# Substitutions in a minibinder against a bacterial Rieske protein

The surface this binder covered on a bacterial Rieske (2Fe-2S) protein ran from a loop bearing leucine and alanine, across a lysine-rich stretch, to a tryptophan in another loop. The binder, 85 residues long, met it with its second and third helices. All structures here were predicted, and every binding outcome was inferred from them without any measurement.

Target sequence: MKIKICRQQDLAEGSVRTAKVLARTIAVIRIDGELYGLEADCKHMKASIARGKIEGHTITCPAHGWQYDIRTGACLNEPWAQLKTFPVVVEDGQVCVEVSV

Starting binder: SRAVLYYYRRLARRLFSGLLRADVADVLEDIYLIVERRGDFEFARNYMYEAIRELEKFMSAEEARRLRRLFDRFLREIIRQALNQ

Each variant was made from the current lead, the best design up to that point.

## Gly30, Asp54 and Leu58

The variant with glycine in place of Asp30, aspartate in place of Glu54 and leucine in place of Phe58 showed a large loss in predicted affinity. Binder Asp30 and Glu54 had formed salt bridges with target Lys43 and Lys20, respectively, while Phe58 had rested against the target's Leu22 and Ala23. The variant could not be placed reliably. Losing a charge, shortening side chains and putting flexible glycine in a helix may all have contributed.

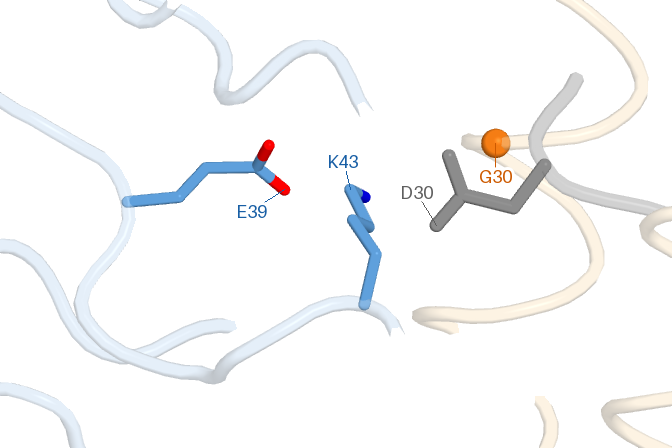
Glycine in place of Asp30 near target Glu39 and Lys43, with the old residue gray, the new one orange and the target's residues blue. Each close-up shows one of several predicted models, with close polar atoms joined by dashes; the text follows the consensus of the predictions, so the two can differ.

## Glu13, Gly22 and Leu43

With glutamate in place of Arg13, glycine in place of Ala22 and leucine in place of Phe43, computed affinity came out far behind the current lead's. Binder Arg13 had made no steady contact, but Ala22 had shared a backbone hydrogen bond with target Val101, and Phe43 had nestled against target His44, Trp66 and Trp80. Leucine may fill that aromatic patch poorly, though no dependable binding geometry emerged to show it.

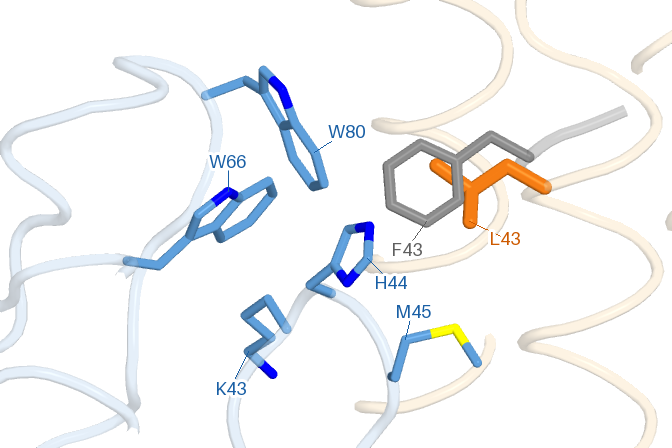
Leucine in place of Phe43, near target His44, Trp66 and Trp80.

## Tyr26 and Arg50

The variant with tyrosine in place of Asp26 and arginine in place of Glu50 was expected to bind far less avidly than the current lead. Binder Asp26 had made salt bridges to target Arg24 and Lys84, which neutral tyrosine cannot do. Binder Glu50 had grazed target Met45 and Lys46, where arginine might be repelled. The new contacts remained uncertain.

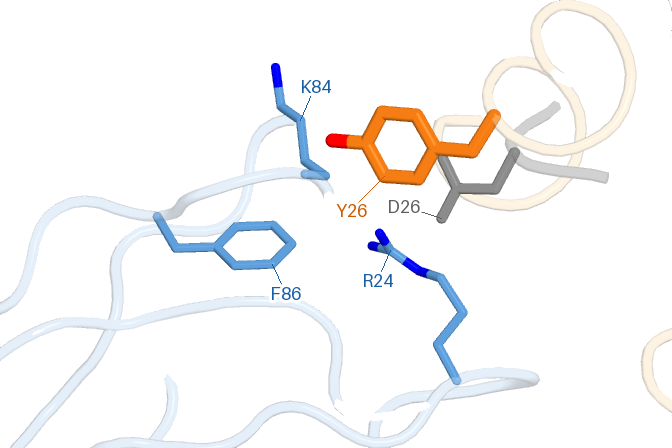
Tyrosine in place of Asp26, with target Arg24, Lys84 and Phe86.

## Lys26 and Glu47

Lysine in place of Asp26, with glutamate in place of Tyr47, appeared to impair modelled binding severely. No trustworthy arrangement was found, but the lysine would have brought positive charge toward target Arg24 and Lys84. The glutamate also removed a ring that had lain against target Lys43 and Lys46.

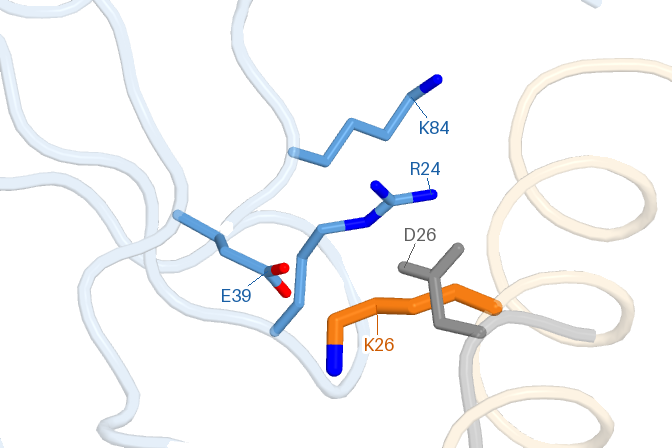
Lysine in place of Asp26, with target Arg24, Glu39 and Lys84.

## Arg29, Tyr38 and Tyr58

Arginine in place of Glu29, with tyrosine in place of both Arg38 and Phe58, gave a large loss in predicted affinity. Binder Glu29 had paired with target Lys84, and binder Arg38 with target Glu78. Neither replacement could keep its salt bridge, and Tyr58 added a hydroxyl to a ring that had faced nonpolar side chains. With the variant's placement unresolved, these remained only possible causes.

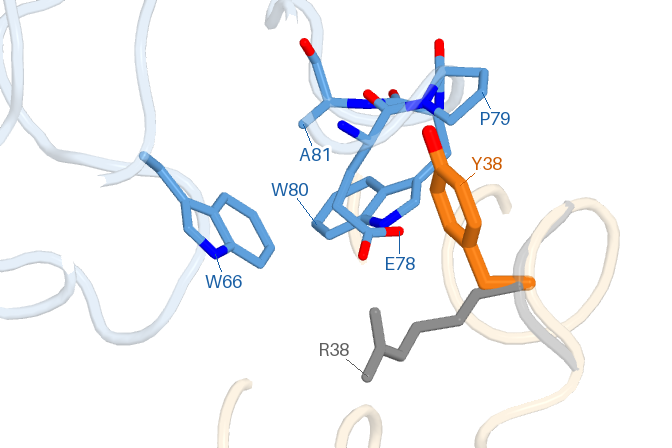
Tyrosine in place of Arg38, overlaid on the earlier pose near target Glu78 and Trp80.

## Pro29 and Pro47

With proline in place of both Glu29 and Tyr47, computed affinity fell far behind, and the starting design remained the current lead. The old side chains had met target Lys84, Lys43 and Lys46; the new ones could not be located with confidence. Proline lacks the backbone hydrogen that helices rely on, so it may have distorted both binding helices.

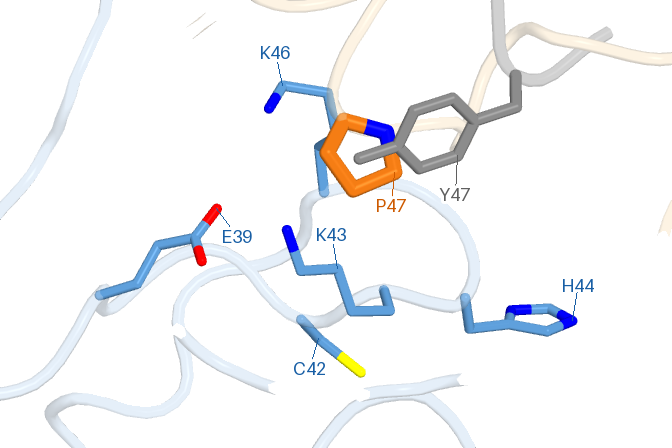
Proline in place of Tyr47, overlaid on the earlier pose near target Lys43 and Lys46.

## His55

The variant with histidine in place of Leu55 was predicted to bind more avidly, and it became the current lead. Histidine touched target Ala23 as leucine had, so the local contact did not explain the gain. Elsewhere, binder Leu19 settled against target Met1, Val21 and Leu22. Binder Ala22 lost its packing with target Val101, and binder Asp23 let go of target Leu22 and the Ala23 backbone. A substitution on the third helix had apparently changed how the second sat.

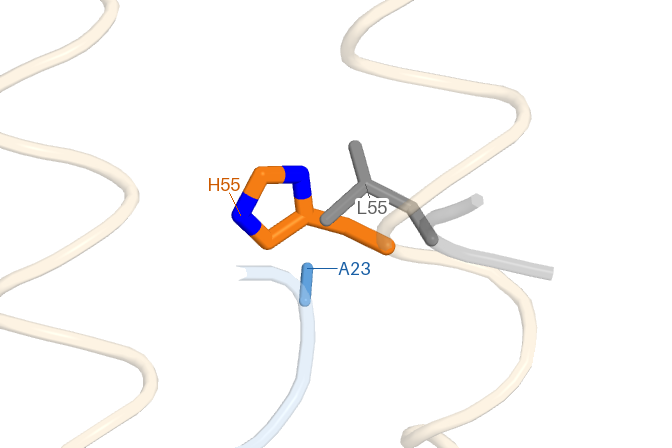
Histidine in place of Leu55, beside target Ala23.

## Lys38 and Phe47

Lysine in place of Arg38, with phenylalanine in place of Tyr47, appeared to improve modelled binding, and both were carried forward. In the current lead, Arg38 had leaned on target Trp80 without its original salt bridge to target Glu78. Lysine kept the ring contact and restored the bridge. Either aromatic residue at binder position 47 only brushed target Lys43 and Trp80. The bridge was thus a plausible cause, although neither substitution was tested alone.

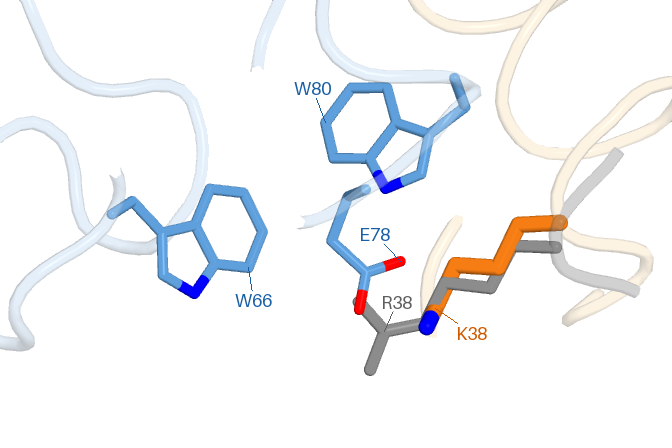
Lysine in place of Arg38, with target Trp66, Glu78 and Trp80.

## Gln34, Ser43 and Leu47

The variant with glutamine in place of Ile34, serine in place of Phe43 and leucine in place of Phe47 showed a large loss in predicted affinity. Binder Ile34 and Phe43 had both pressed against target Trp80. Glutamine instead hydrogen-bonded to the backbone of target Lys43, serine scarcely reached target Met45, and leucine met target Lys46. Salt bridges formed elsewhere, while the one to target Glu78 disappeared. The new polar contacts probably could not repay the loss of nonpolar cover on the tryptophan.

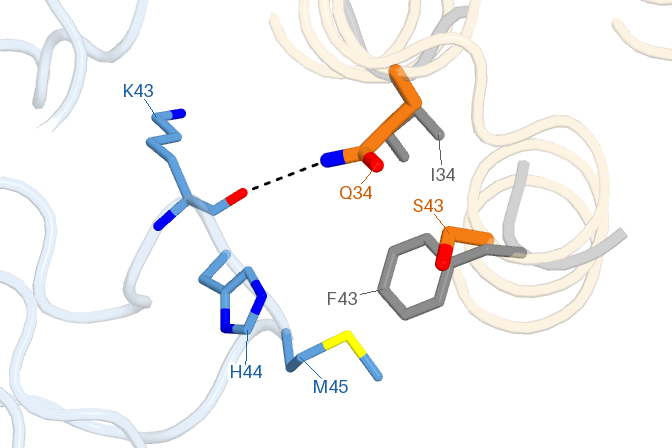
Glutamine in place of Ile34 and serine in place of Phe43 near target Lys43, His44 and Met45, with the old binder overlaid on the new pose.

## Leu55

With leucine in place of His55, computed affinity came out far behind the current lead's. Leucine only skimmed target Ala23, and the earlier rearrangement largely reversed: binder Leu19 left target Met1, Val21 and Leu22, while binder Ala22 and Asp23 regained hydrogen bonds to the target's backbone. This reversion supported the idea that histidine favored a different seating of the binder.

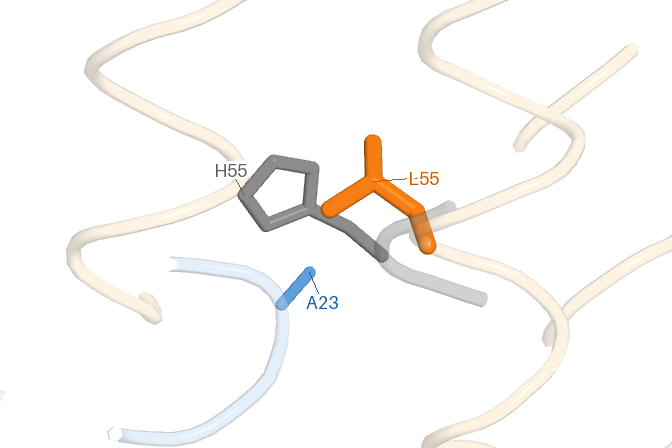
Leucine in place of His55, beside target Ala23.

## Glu26, Pro37 and Ile43

The variant with glutamate in place of Asp26, proline in place of Arg37 and isoleucine in place of Phe43 was expected to bind far less avidly. Binder Asp26 had paired with target Arg24. Binder Arg37 and Phe43 had contacted target Trp80, the arginine also hydrogen-bonding to the backbone of target Pro79. No reliable complex emerged. Proline in a helix and the missing ring were both suspects, so the longer acid could not be judged separately.

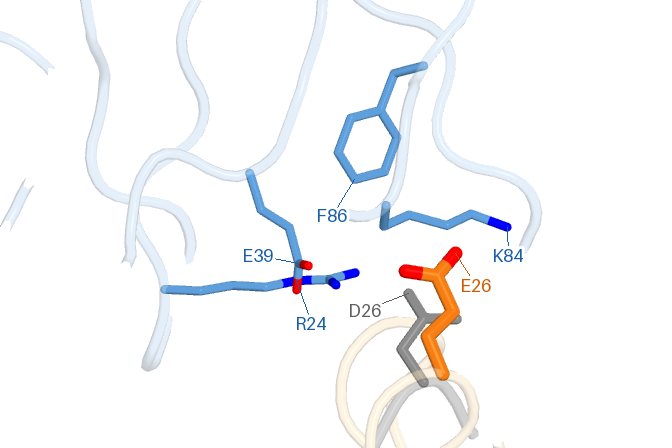
Glutamate in place of Asp26, overlaid on the earlier pose near target Arg24, Glu39 and Lys84.

## Glu19

Glutamate in place of Leu19 appeared to impair modelled binding. Leucine had sat among target Met1, Ile3, Val21, Leu22 and Val99. Glutamate gained a salt bridge to target Arg24 but lost touch with Ile3 and Val99. Holding a charge against this hydrophobic patch probably cost more than the bridge returned.

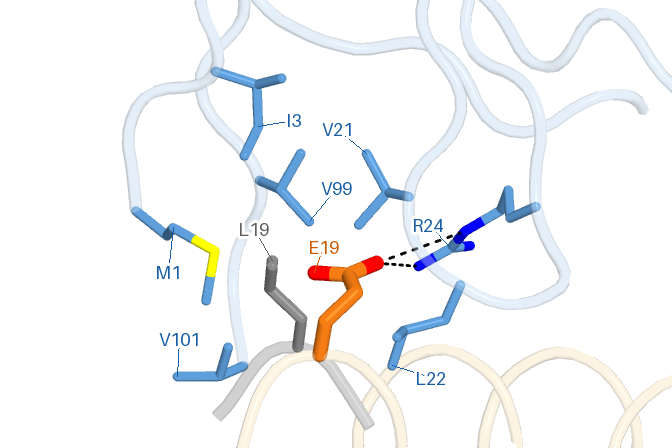
Glutamate in place of Leu19, with target Met1, Ile3, Val21, Leu22, Arg24 and Val99.

## Glu22, Gln23 and Ala46

Glutamate in place of Ala22, glutamine in place of Asp23 and alanine in place of Asn46 gave a gain in predicted affinity, and all three entered the current lead. Binder Glu22 lay against target Ser100 and Val101, which alanine had only grazed. Binder Gln23 traded a salt bridge with target Arg24 for hydrogen bonds to the backbone of target Val21, Ala23 and Arg24. An amide both donates and accepts such bonds, which may suit this stretch. Binder position 46 made no steady contact before or after.

Binder Arg21, Asp26 and Glu50 also gained contacts with target Val101, Lys84 and Lys46, respectively, while binder Leu19 withdrew from target Val21 and Leu22. No single substitution could take the credit.

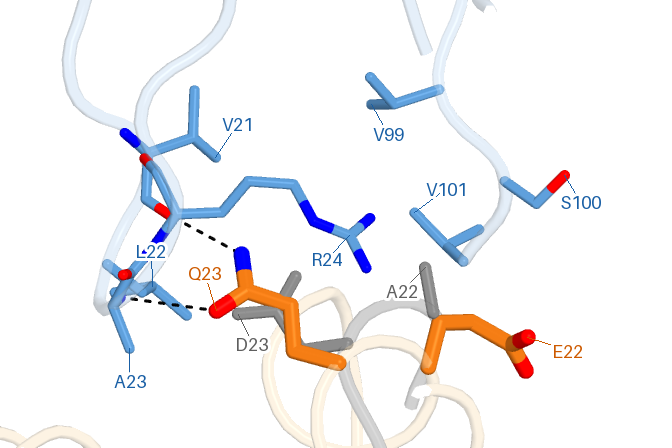
Glutamine in place of Asp23 and glutamate in place of Ala22, with target Val21 to Arg24 and Val99 to Val101.

## Gln37

With glutamine in place of Arg37, computed affinity came out about even, and the current lead kept its arginine. Both side chains lay against target Trp80, suggesting that the contact did not need a positive charge.

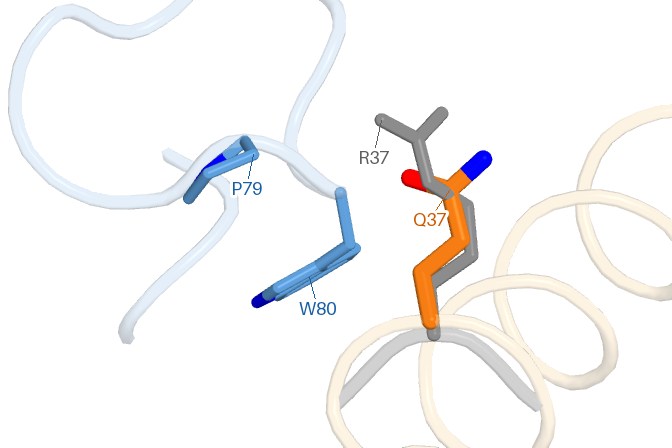
Glutamine in place of Arg37, beside target Pro79 and Trp80.

## Leu34

The variant with leucine in place of Ile34 was predicted to bind far less avidly than the current lead. Both isomers touched target Trp80, while target Lys46 exchanged packing with binder Glu50 for a salt bridge with binder Glu54. These contacts did not explain so large a loss, though isoleucine's branching may have fitted better.

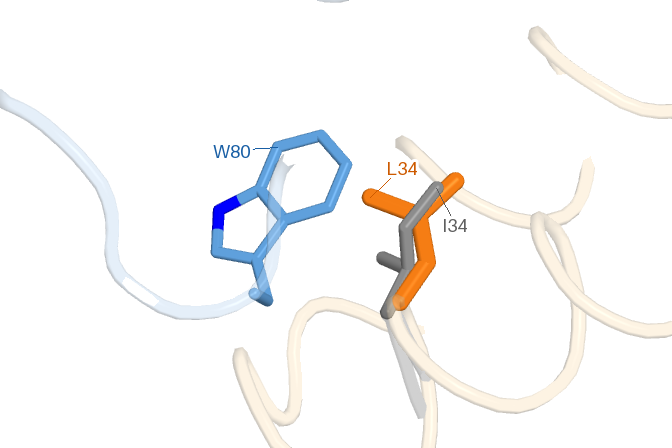
Leucine in place of Ile34, beside target Trp80.

## Trp19

Tryptophan in place of Leu19 appeared to impair modelled binding severely. It kept leucine's contacts with target Met1, Val99 and Val101 and added target Ile3, Val21 and Leu22, but binder Arg21 lost its hydrogen bond to the backbone of target Val101. The bulky ring may have strained the fit even as it touched more of the target.

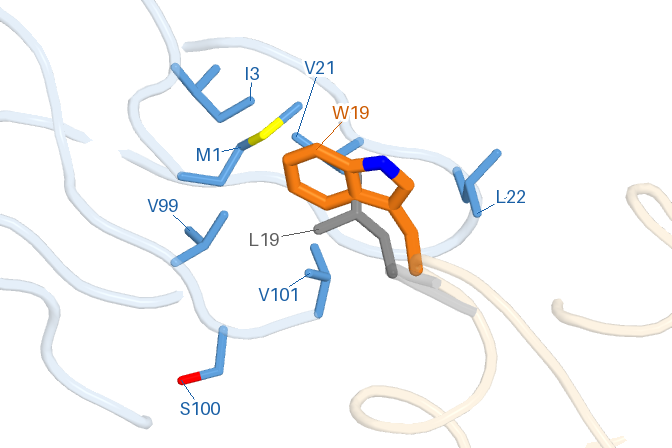
Tryptophan in place of Leu19, with target Met1, Ile3, Val21, Leu22, Val99 and Val101.

## The resulting design

The best design carried Glu22, Gln23, Lys38, Ala46, Phe47 and His55. Its interface was modelled with confidence, and its predicted binding was far better than the starting design's.

Final binder: SRAVLYYYRRLARRLFSGLLREQVADVLEDIYLIVERKGDFEFARAFMYEAIREHEKFMSAEEARRLRRLFDRFLREIIRQALNQ

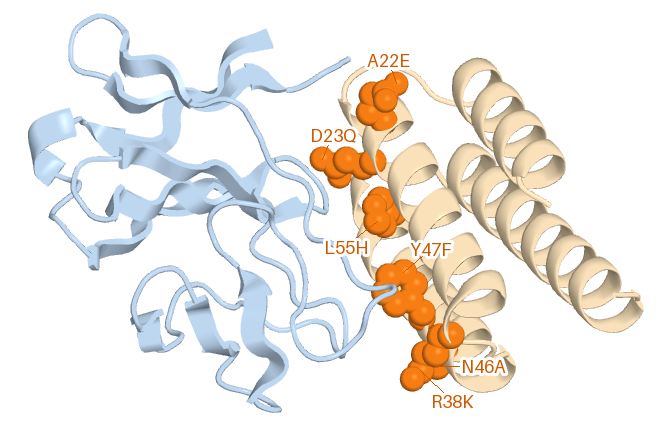
The final complex, with the target pale blue, the binder pale orange and side chains that differ from the start as orange spheres.

## What this target wants from a binder

Around target Trp80, the predictions favored closely fitted nonpolar cover, including binder Ile34 and Phe43, with binder Lys38 also reaching target Glu78. Binder position 37 accepted glutamine, whereas position 34 did not tolerate even leucine.

Across the basic stretch, the favored designs kept binder Asp26 opposite target Arg24 and Lys84, and binder Asp30 opposite target Lys43. These aspartates, like Phe43, were only changed alongside other residues, so their individual worth remained an inference.

At the other end, the predictions favored a medium-sized hydrophobic residue at binder position 19 and histidine at 55. They also favored the set that brought Glu22 against the target's C-terminus and Gln23 to its backbone.

They disfavored a negative charge or a bulky ring at binder position 19, as well as combinations that put proline or glycine in the binding helices, removed acids facing the target's basic residues, or uncovered its Trp80.